# Reading the interface of a helical minibinder

The starting design is an 82-residue minibinder with three helices. It lays helices 1 and 2 across a surface rich in aromatic side chains on its target, a maltose acetyltransferase domain-containing protein from Lactiplantibacillus sp. 231-9.

Target sequence: MDEHTLDPTEFNKMKNGGWYDVADPEIARVMTQANQLTFKFNYGDQEMDPETVKQRLFGQADESNLVFGPIRMSTGINTFLGEGAMVNYDCDFMDHAKIEIGSRTLIGPRCQLITDYHPLHADSRQLGKMFTKPIKIGADCWRWRNHHGWRHAGKQNYRWCWCGRHPFLR

Starting binder sequence: SNFTEEEIMYLSIVGVTVDFMDRAIKEGQKKSVLLNHIEGFLDVFRDMKEDIDKSDFSKEAKDLFAKYVKELEELLEEVKNL

Here is the predicted structure of the unmutated complex.
């Protein structure tokens, strides 16, 4: 059995976390496609229904995932929605690296998830490159816990996540 | 009204959820998907309401929470009639 040893593409370096070449043609093509799909998602398309656009835009999404536009995404295909995960409006998913949203997790409005970083003091070997860190969201979100402990997983167990302050406080 | 931080957290959770589900209905999301989520949220929020009603939350917070739960129940009925 041959184990395939592959040099990672610049896209896969970006996706999985680390330094990558910002000028890579595959990355540019993926981002152009994501820009076209987000336009269709946000403003509609005569040929493609919204559910089909969503499923093409995201790396993982299905009909259980309720997602409100407008949304901004860098790649789309690097964002993976768990079963029943939901996204409120005006979110910005800078998903150069993987973004994973846990099942039945509600992302509040105007959230910005950033995986791409411009280093302040990169040496000359890093010129023309950026650095990524993947994001997972789920366990750090608020969950309801009654007097008797957590409700069972998969029995209407939802999580609420806000970036910054709670909307009601604002 | 001035609510405590704990009251604001609970009111925000239920208020945002009602707003989210109302928008999902207006966007024409699939009936079975809407029912599944609204029924799941109501299960959670009715449990919360029992605890809140026994708590030292202000009358205003208890009333507003109950109003949001009622609004979600009204959304459930709306979806059932789609």
């Amino acid at each position: 059995m041959d184990e395939h040893t592959l040099d990672p593409t610049e896209f896969n370096k970006m996706k999985n976390g680390g330094w990558y070449d910002v000028a890579d043609p595959e990355i540019a093509r993926v981002m152009t496609q994501a820009n076209q799909l987000t336009f269709k998602f946000n403003y509609g398309d005569q040929e493609m229904d919204p559910e089909t656009v969503k499923q093409r835009l995201f790396g993982q999404a299905d009909e259980s995932n309720l997602v409100f536009g407008p949304i901004r995404m860098s790649t789309g295909i690097n964002t993976f929605l768990g079963e029943g995960a939901m996204v409120n409006y005006d979110c910005d998913f800078m998903d150069h690296a993987k973004i994973e949203i846990g099942s039945r997790t509600l992302i509040g409005p105007r959230c910005q998830l950033i995986t791409d970083y411009h280093p302040l003091h990169a040496d000359s070997r890093q010129l023309g490159k950026m650095f990524t860190k993947p994001i997972k969201i789920g366990a750090d979100c608020w969950r309801w816990r009654n007097h008797h402990g957590w409700r069972h997983a998969g029995k209407q167990n939802y999580r609420w996540c806000w970036c910054g302050r709670h909307p009601f406080l604002r | 009204s001035n609510f405590t931080e704990e009251e604001i957290m609970y009111l925000s959770i239920v208020g945002v959820t009602v707003d989210f589900m109302d928008r999902a209905i207006k966007e024409g999301q699939k009936k079975s998907v809407l029912l599944n989520h609204i029924e799941g949220f109501l299960d959670v929020f009715r449990d919360m309401k029992e605890d809140i009603d026994k708590s030292d939350f202000s009358k205003e917070a208890k009333d507003l929470f109950a109003k949001y739960v009622k609004e979600l129940e009204e959304l459930l009925e709306e979806v059932k009639n789609l």

The structures described here are computed, and every gain, loss or neutral effect is likewise an estimate with no measurement behind it.

The early turns of binder helix 1 meet target W142, W144 and W160, while binder F20, further along, lies against target L66, F68 and M86. Helix 2 runs back from target E63, past Y158, to W144. Each mutant is compared with the parent sequence, meaning the best design so far, which at first is the starting design.

## The facing surfaces of helices 1 and 2

The I13Y mutant shows greatly reduced predicted binding to the target. In the parent, binder I13 nestles against target W142 and W160. The tyrosine keeps W160 and forms a hydrogen bond to the backbone of target Y158, but the binder shifts. Its M9 and Y10 lose their contacts with target W142 and W144, and its T17 no longer hydrogen bonds to target W160. The ring is probably too large for this space, and a new hydrogen bond does not make up for the displaced neighbors.

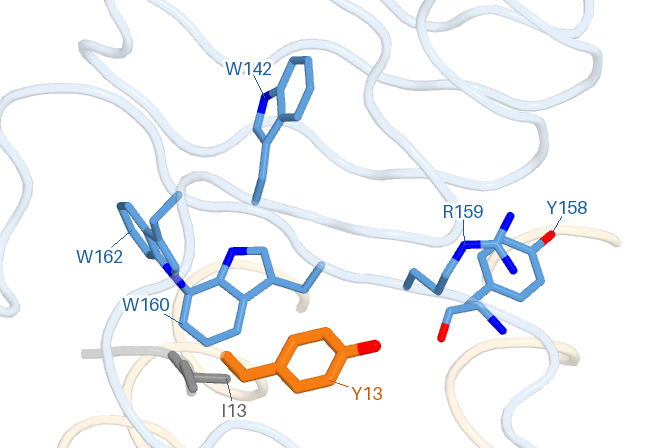
Binder I13Y near target W142, Y158 and W160, with the old side chain in gray, the new one in orange and target residues in blue. Only one of the repeated predictions is pictured each time, with dashes for its possible hydrogen bonds; the text follows the consensus of the predictions, so the two can differ.

Predicted binding after H37F is far worse than that of the parent sequence. Binder H37 touches target L66, G84, M86 and Y158, and hydrogen bonds to both Y158 and the backbone of S64. Phenylalanine retains the contacts with L66, G84 and M86, but its ring can neither donate nor accept those bonds. The site seems to need the polar nitrogens of histidine as well as its flat shape.

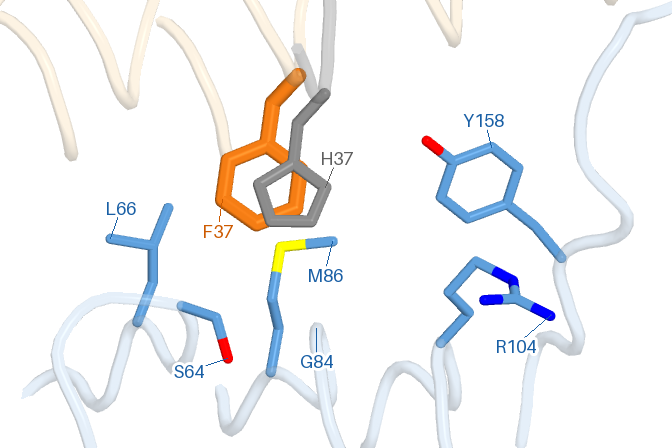
Binder H37F beside target S64, L66, G84, M86 and Y158.

In the A24L mutant, the modelled interaction with the target is severely weakened. Binder A24 sits against target F68, and with leucine in its place the binder cannot be positioned with any confidence. There are thus no reliable new contacts to read. A plausible inference is that the helix passes so close to F68 that only a small side chain fits.

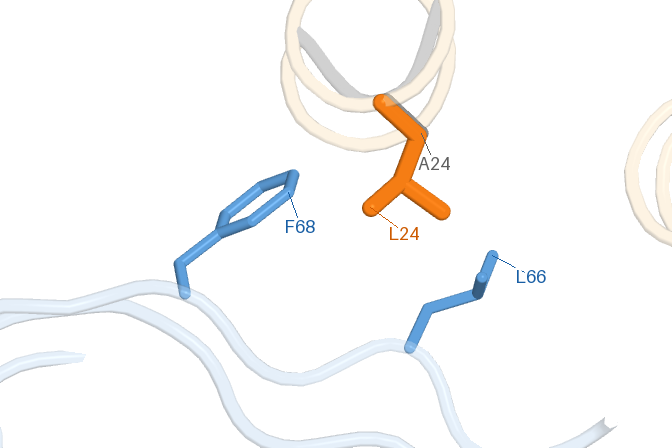
Binder A24L laid onto the parent's pose, next to target L66 and F68.

As long as F20W is included, the binder is expected to underperform the parent sequence. Binder F20 spans target L66, F68, M86, V87 and N88. Tryptophan reaches target L106 and I107 but gives up L66 and V87, and binder E27 comes away from target F68. The bigger ring finds different partners, yet apparently matches this surface less well.

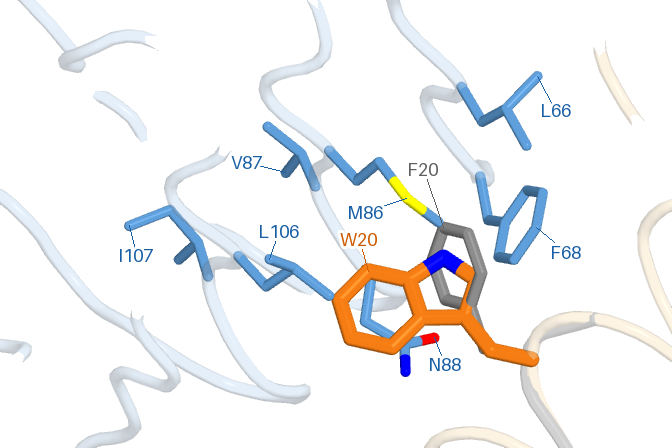
Binder F20W among target L66, F68, M86, N88, L106 and I107.

## From the tryptophan cluster to the connecting loop

With D47R, predicted binding holds steady. Binder D47 rests against target W144 and hydrogen bonds to it, whereas arginine keeps the contact without the bond. Since even a charge reversal is tolerated, neither that bond nor the negative charge appears essential. Hydrogen bonds at the edge of an interface compete with water and often contribute little. The parent keeps D47.

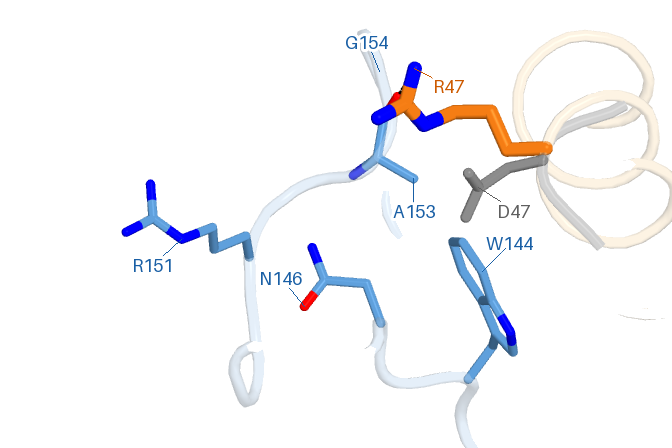
Binder D47R near target W144, N146 and R151.

Next comes K30R together with H37F, and the computed verdict is a heavy loss. Arginine preserves the salt bridge that binder K30 makes with target E63, while F37 again lacks the hydrogen bonds to target S64 and Y158. H37F alone already costs a great deal, so it is the likely cause. K30R fails to rescue it, but its own effect remains unknown.

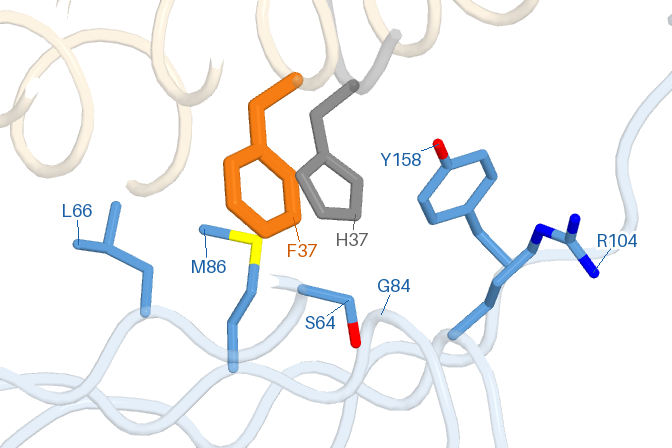
The H37F mutation of this double mutant, beside target S64, L66, M86 and Y158.

The mutant combining V16I and F20G shows reduced predicted binding. Binder position 16 trades target W162 for P109 and P167. Glycine at position 20 only grazes target F68, abandoning the broad patch that phenylalanine covers, and it also tends to destabilize helices. Losing the ring is a reasonable explanation, although the two mutations cannot be separated here.

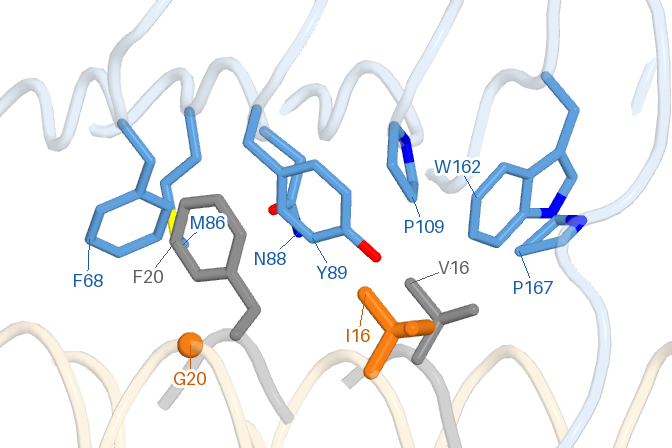
Binder V16I and F20G, with target F68, M86, P109, W162 and P167.

After F41E, binding is predicted to fall far below that of the parent sequence. Binder F41 lies against target M86, Y158 and W160. Glutamate stays near Y158 and hydrogen bonds to W160, but loses M86. Meanwhile the hydrogen bonds from binder T17 to target W160 and from binder H37 to target Y158 disappear. Placing a carboxylate in this greasy site probably costs more in shed water than its new bond returns.

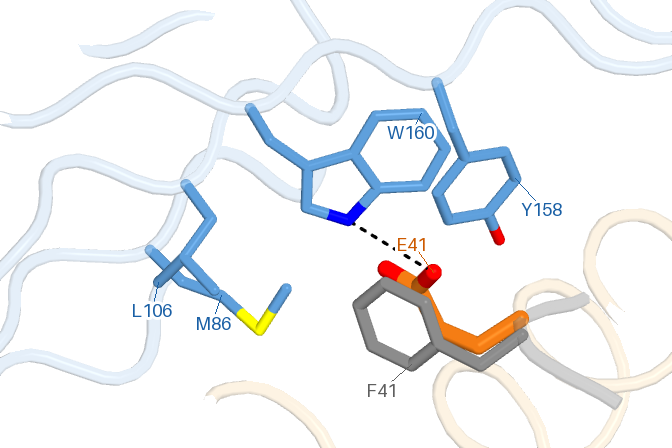
Binder F41E among target M86, L106, Y158 and W160.

## The borders of the site

In the D43E mutant, the predicted interaction is strengthened. Binder D43 touches target Q156, whereas the longer glutamate just brushes target K155. These contacts do not explain the gain. Glutamate generally suits a helix better than aspartate and might bring its charge nearer the lysine, but both ideas are conjecture. D43E is carried forward into the parent sequence.

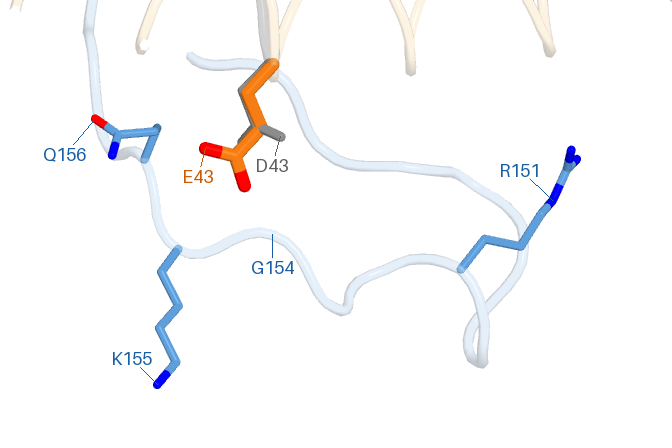
Binder D43E near target K155 and Q156.

A binder carrying both Y10K and T17K is expected to trail the parent sequence by a wide margin. Binder Y10 lies against target W142 and W144, while K10 finds no lasting partner. K17 loses the threonine's hydrogen bond to target W160 and only skims target L106. The binder shifts, and its M9 and I13 also leave target W142. Flexible, charged side chains seem a poor fit here, though the loss cannot be assigned to either lysine alone.

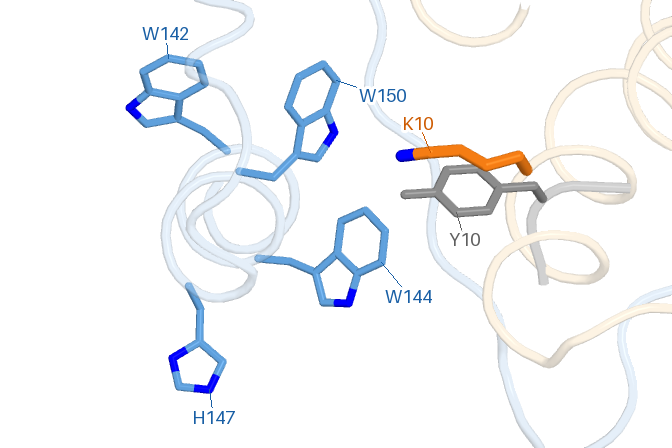
The Y10K mutation of this double mutant, near target W142 and W144.

With S12A, modelled binding barely changes. Serine and alanine both touch target F168, which suggests that the hydroxyl of binder S12 adds little. The mutation is not retained.

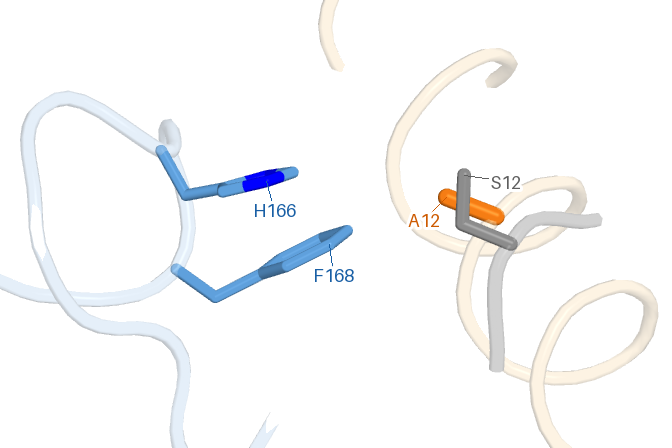
Binder S12A beside target H166 and F168.

For M9R paired with Q29F, the predicted verdict is a gain. Arginine at binder position 9 lies against target W142 as methionine does, and its positive charge can interact favorably with an aromatic ring. In the connecting loop, binder Q29 touches target L66, while F29 reaches both L66 and F68. Binder V33 also gains a contact with target S64. Fuller coverage of the hydrophobic patch is an attractive explanation, but neither mutation is tested alone. Both join D43E in the parent sequence.

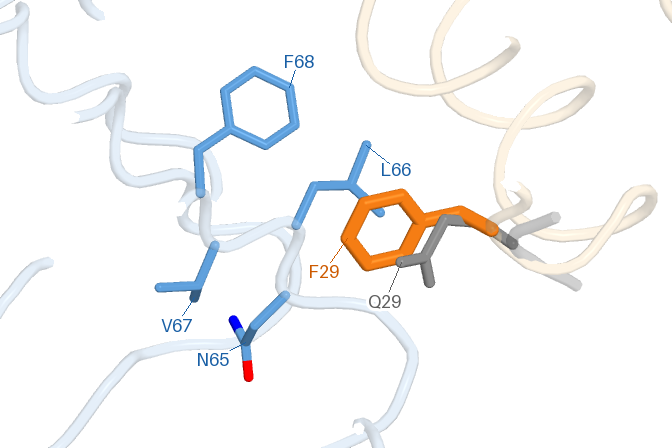
The Q29F mutation of this double mutant, next to target L66 and F68.

## Helix 3 and the flank of helix 2

The V79A mutant shows essentially unchanged predicted binding. Binder position 79, in helix 3, makes no sustained contact with the target as either valine or alanine, so a neutral result is unsurprising. The parent keeps valine.

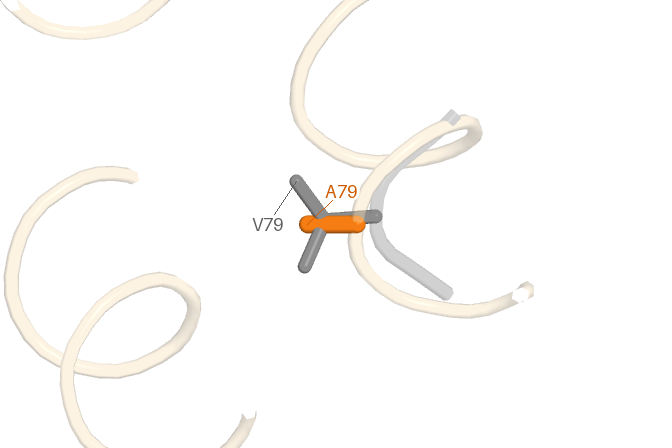
Binder V79A, with no target residue close enough to be drawn.

Computed binding after E39K and L75N is on par with that of the parent sequence. Neither binder position engages the target steadily, before or after mutation, and neither change is kept. Replacing a helical leucine with asparagine could still harm folding, a question this comparison does not settle.

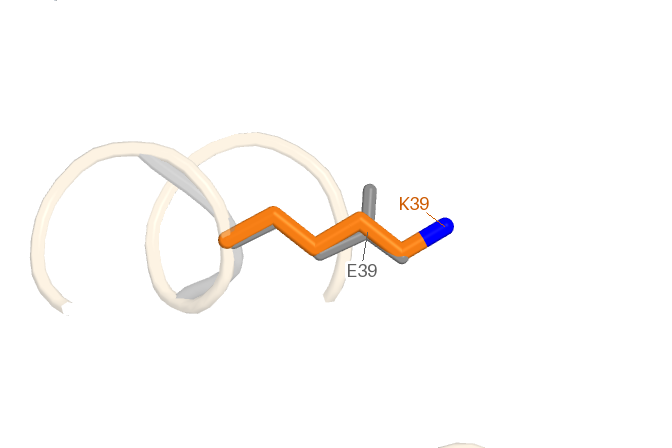
The E39K mutation of this double mutant, with no target residue near enough to show.

In the N36K mutant, the predicted interaction is preserved. Binder N36 makes only glancing contact with target R104 and Y158, while lysine forms a salt bridge with target E83. The pairing brings no clear benefit, perhaps because water screens charges at the rim of the site. The parent stays as it is.

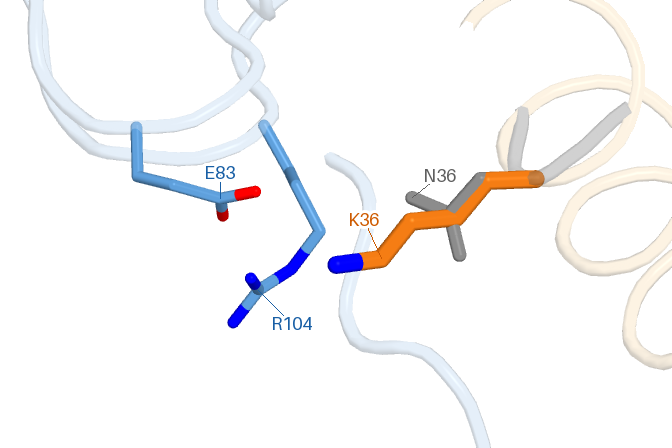
Binder N36K near target E83 and R104.

With R46N included, the binder is expected to track the parent sequence closely. Neither side chain at binder position 46 holds a contact with the target. Elsewhere, binder I8 picks up target H166 and binder E43 picks up target H152, without an evident payoff. R46 remains in the parent.

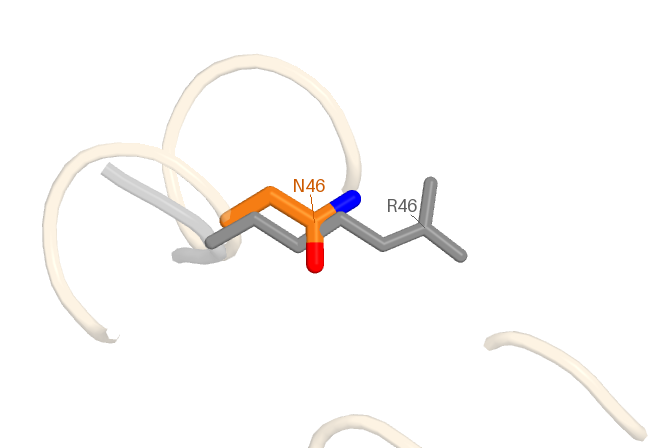
Binder R46N, with no target residue within drawing range.

## Helix 1 at the tryptophans

With I13P, predicted binding stays about level. In the current parent, binder I13 touches target W142, W160 and W162. Proline keeps all of these and adds a backbone hydrogen bond to W160. Proline usually disturbs a helix, but its compact, nonpolar ring appears to fit here. Set beside I13Y, this suggests that modest size matters more than isoleucine itself. The mutation is not adopted.

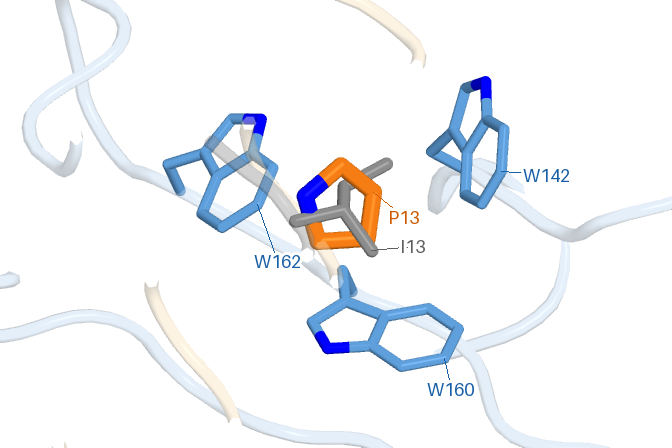
Binder I13P among target W142, W160 and W162.

## What this target asks of a binder

The best design overall carries M9R, Q29F and D43E. It is predicted to bind better than the starting design, and its interface is modelled with confidence.

Final binder sequence: SNFTEEEIRYLSIVGVTVDFMDRAIKEGFKKSVLLNHIEGFLEVFRDMKEDIDKSDFSKEAKDLFAKYVKELEELLEEVKNL

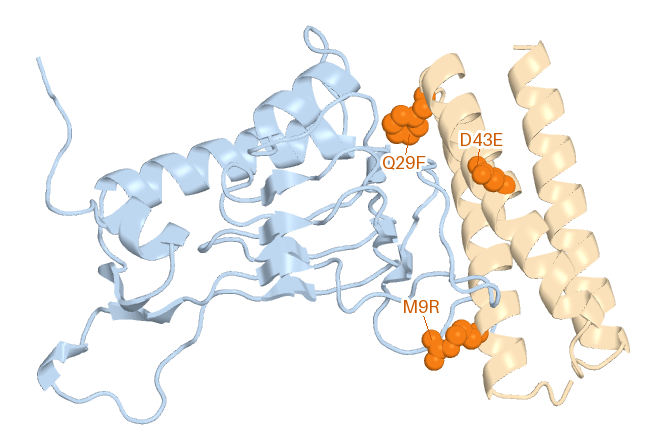
The final complex, with the target in pale blue, the binder in pale orange and the side chains that differ from the start as orange spheres.

The predictions favor a close-fitting, largely nonpolar core. At binder position 20 they prefer phenylalanine to tryptophan against target L66, F68 and M86, and at 41 phenylalanine to glutamate against target M86, Y158 and W160. Binder position 24 appears to need a small side chain beside target F68, and 13 a compact nonpolar one among the target's tryptophans. Binder H37 supplies the polar contacts that seem to matter most, to target S64 and Y158. Binder Y10 and T17 are best kept, though they are only tested together.

Around that core, the predictions favor glutamate at binder position 43 and the combination of R9 and F29, while positions 12, 36, 39, 46, 47, 75 and 79 tolerate the changes tried. They argue against extra bulk at 13, 20 or 24, against negative charge at 41, and against lysines at both 10 and 17. They also warn against trading the hydrogen bonds of H37 for a purely nonpolar ring.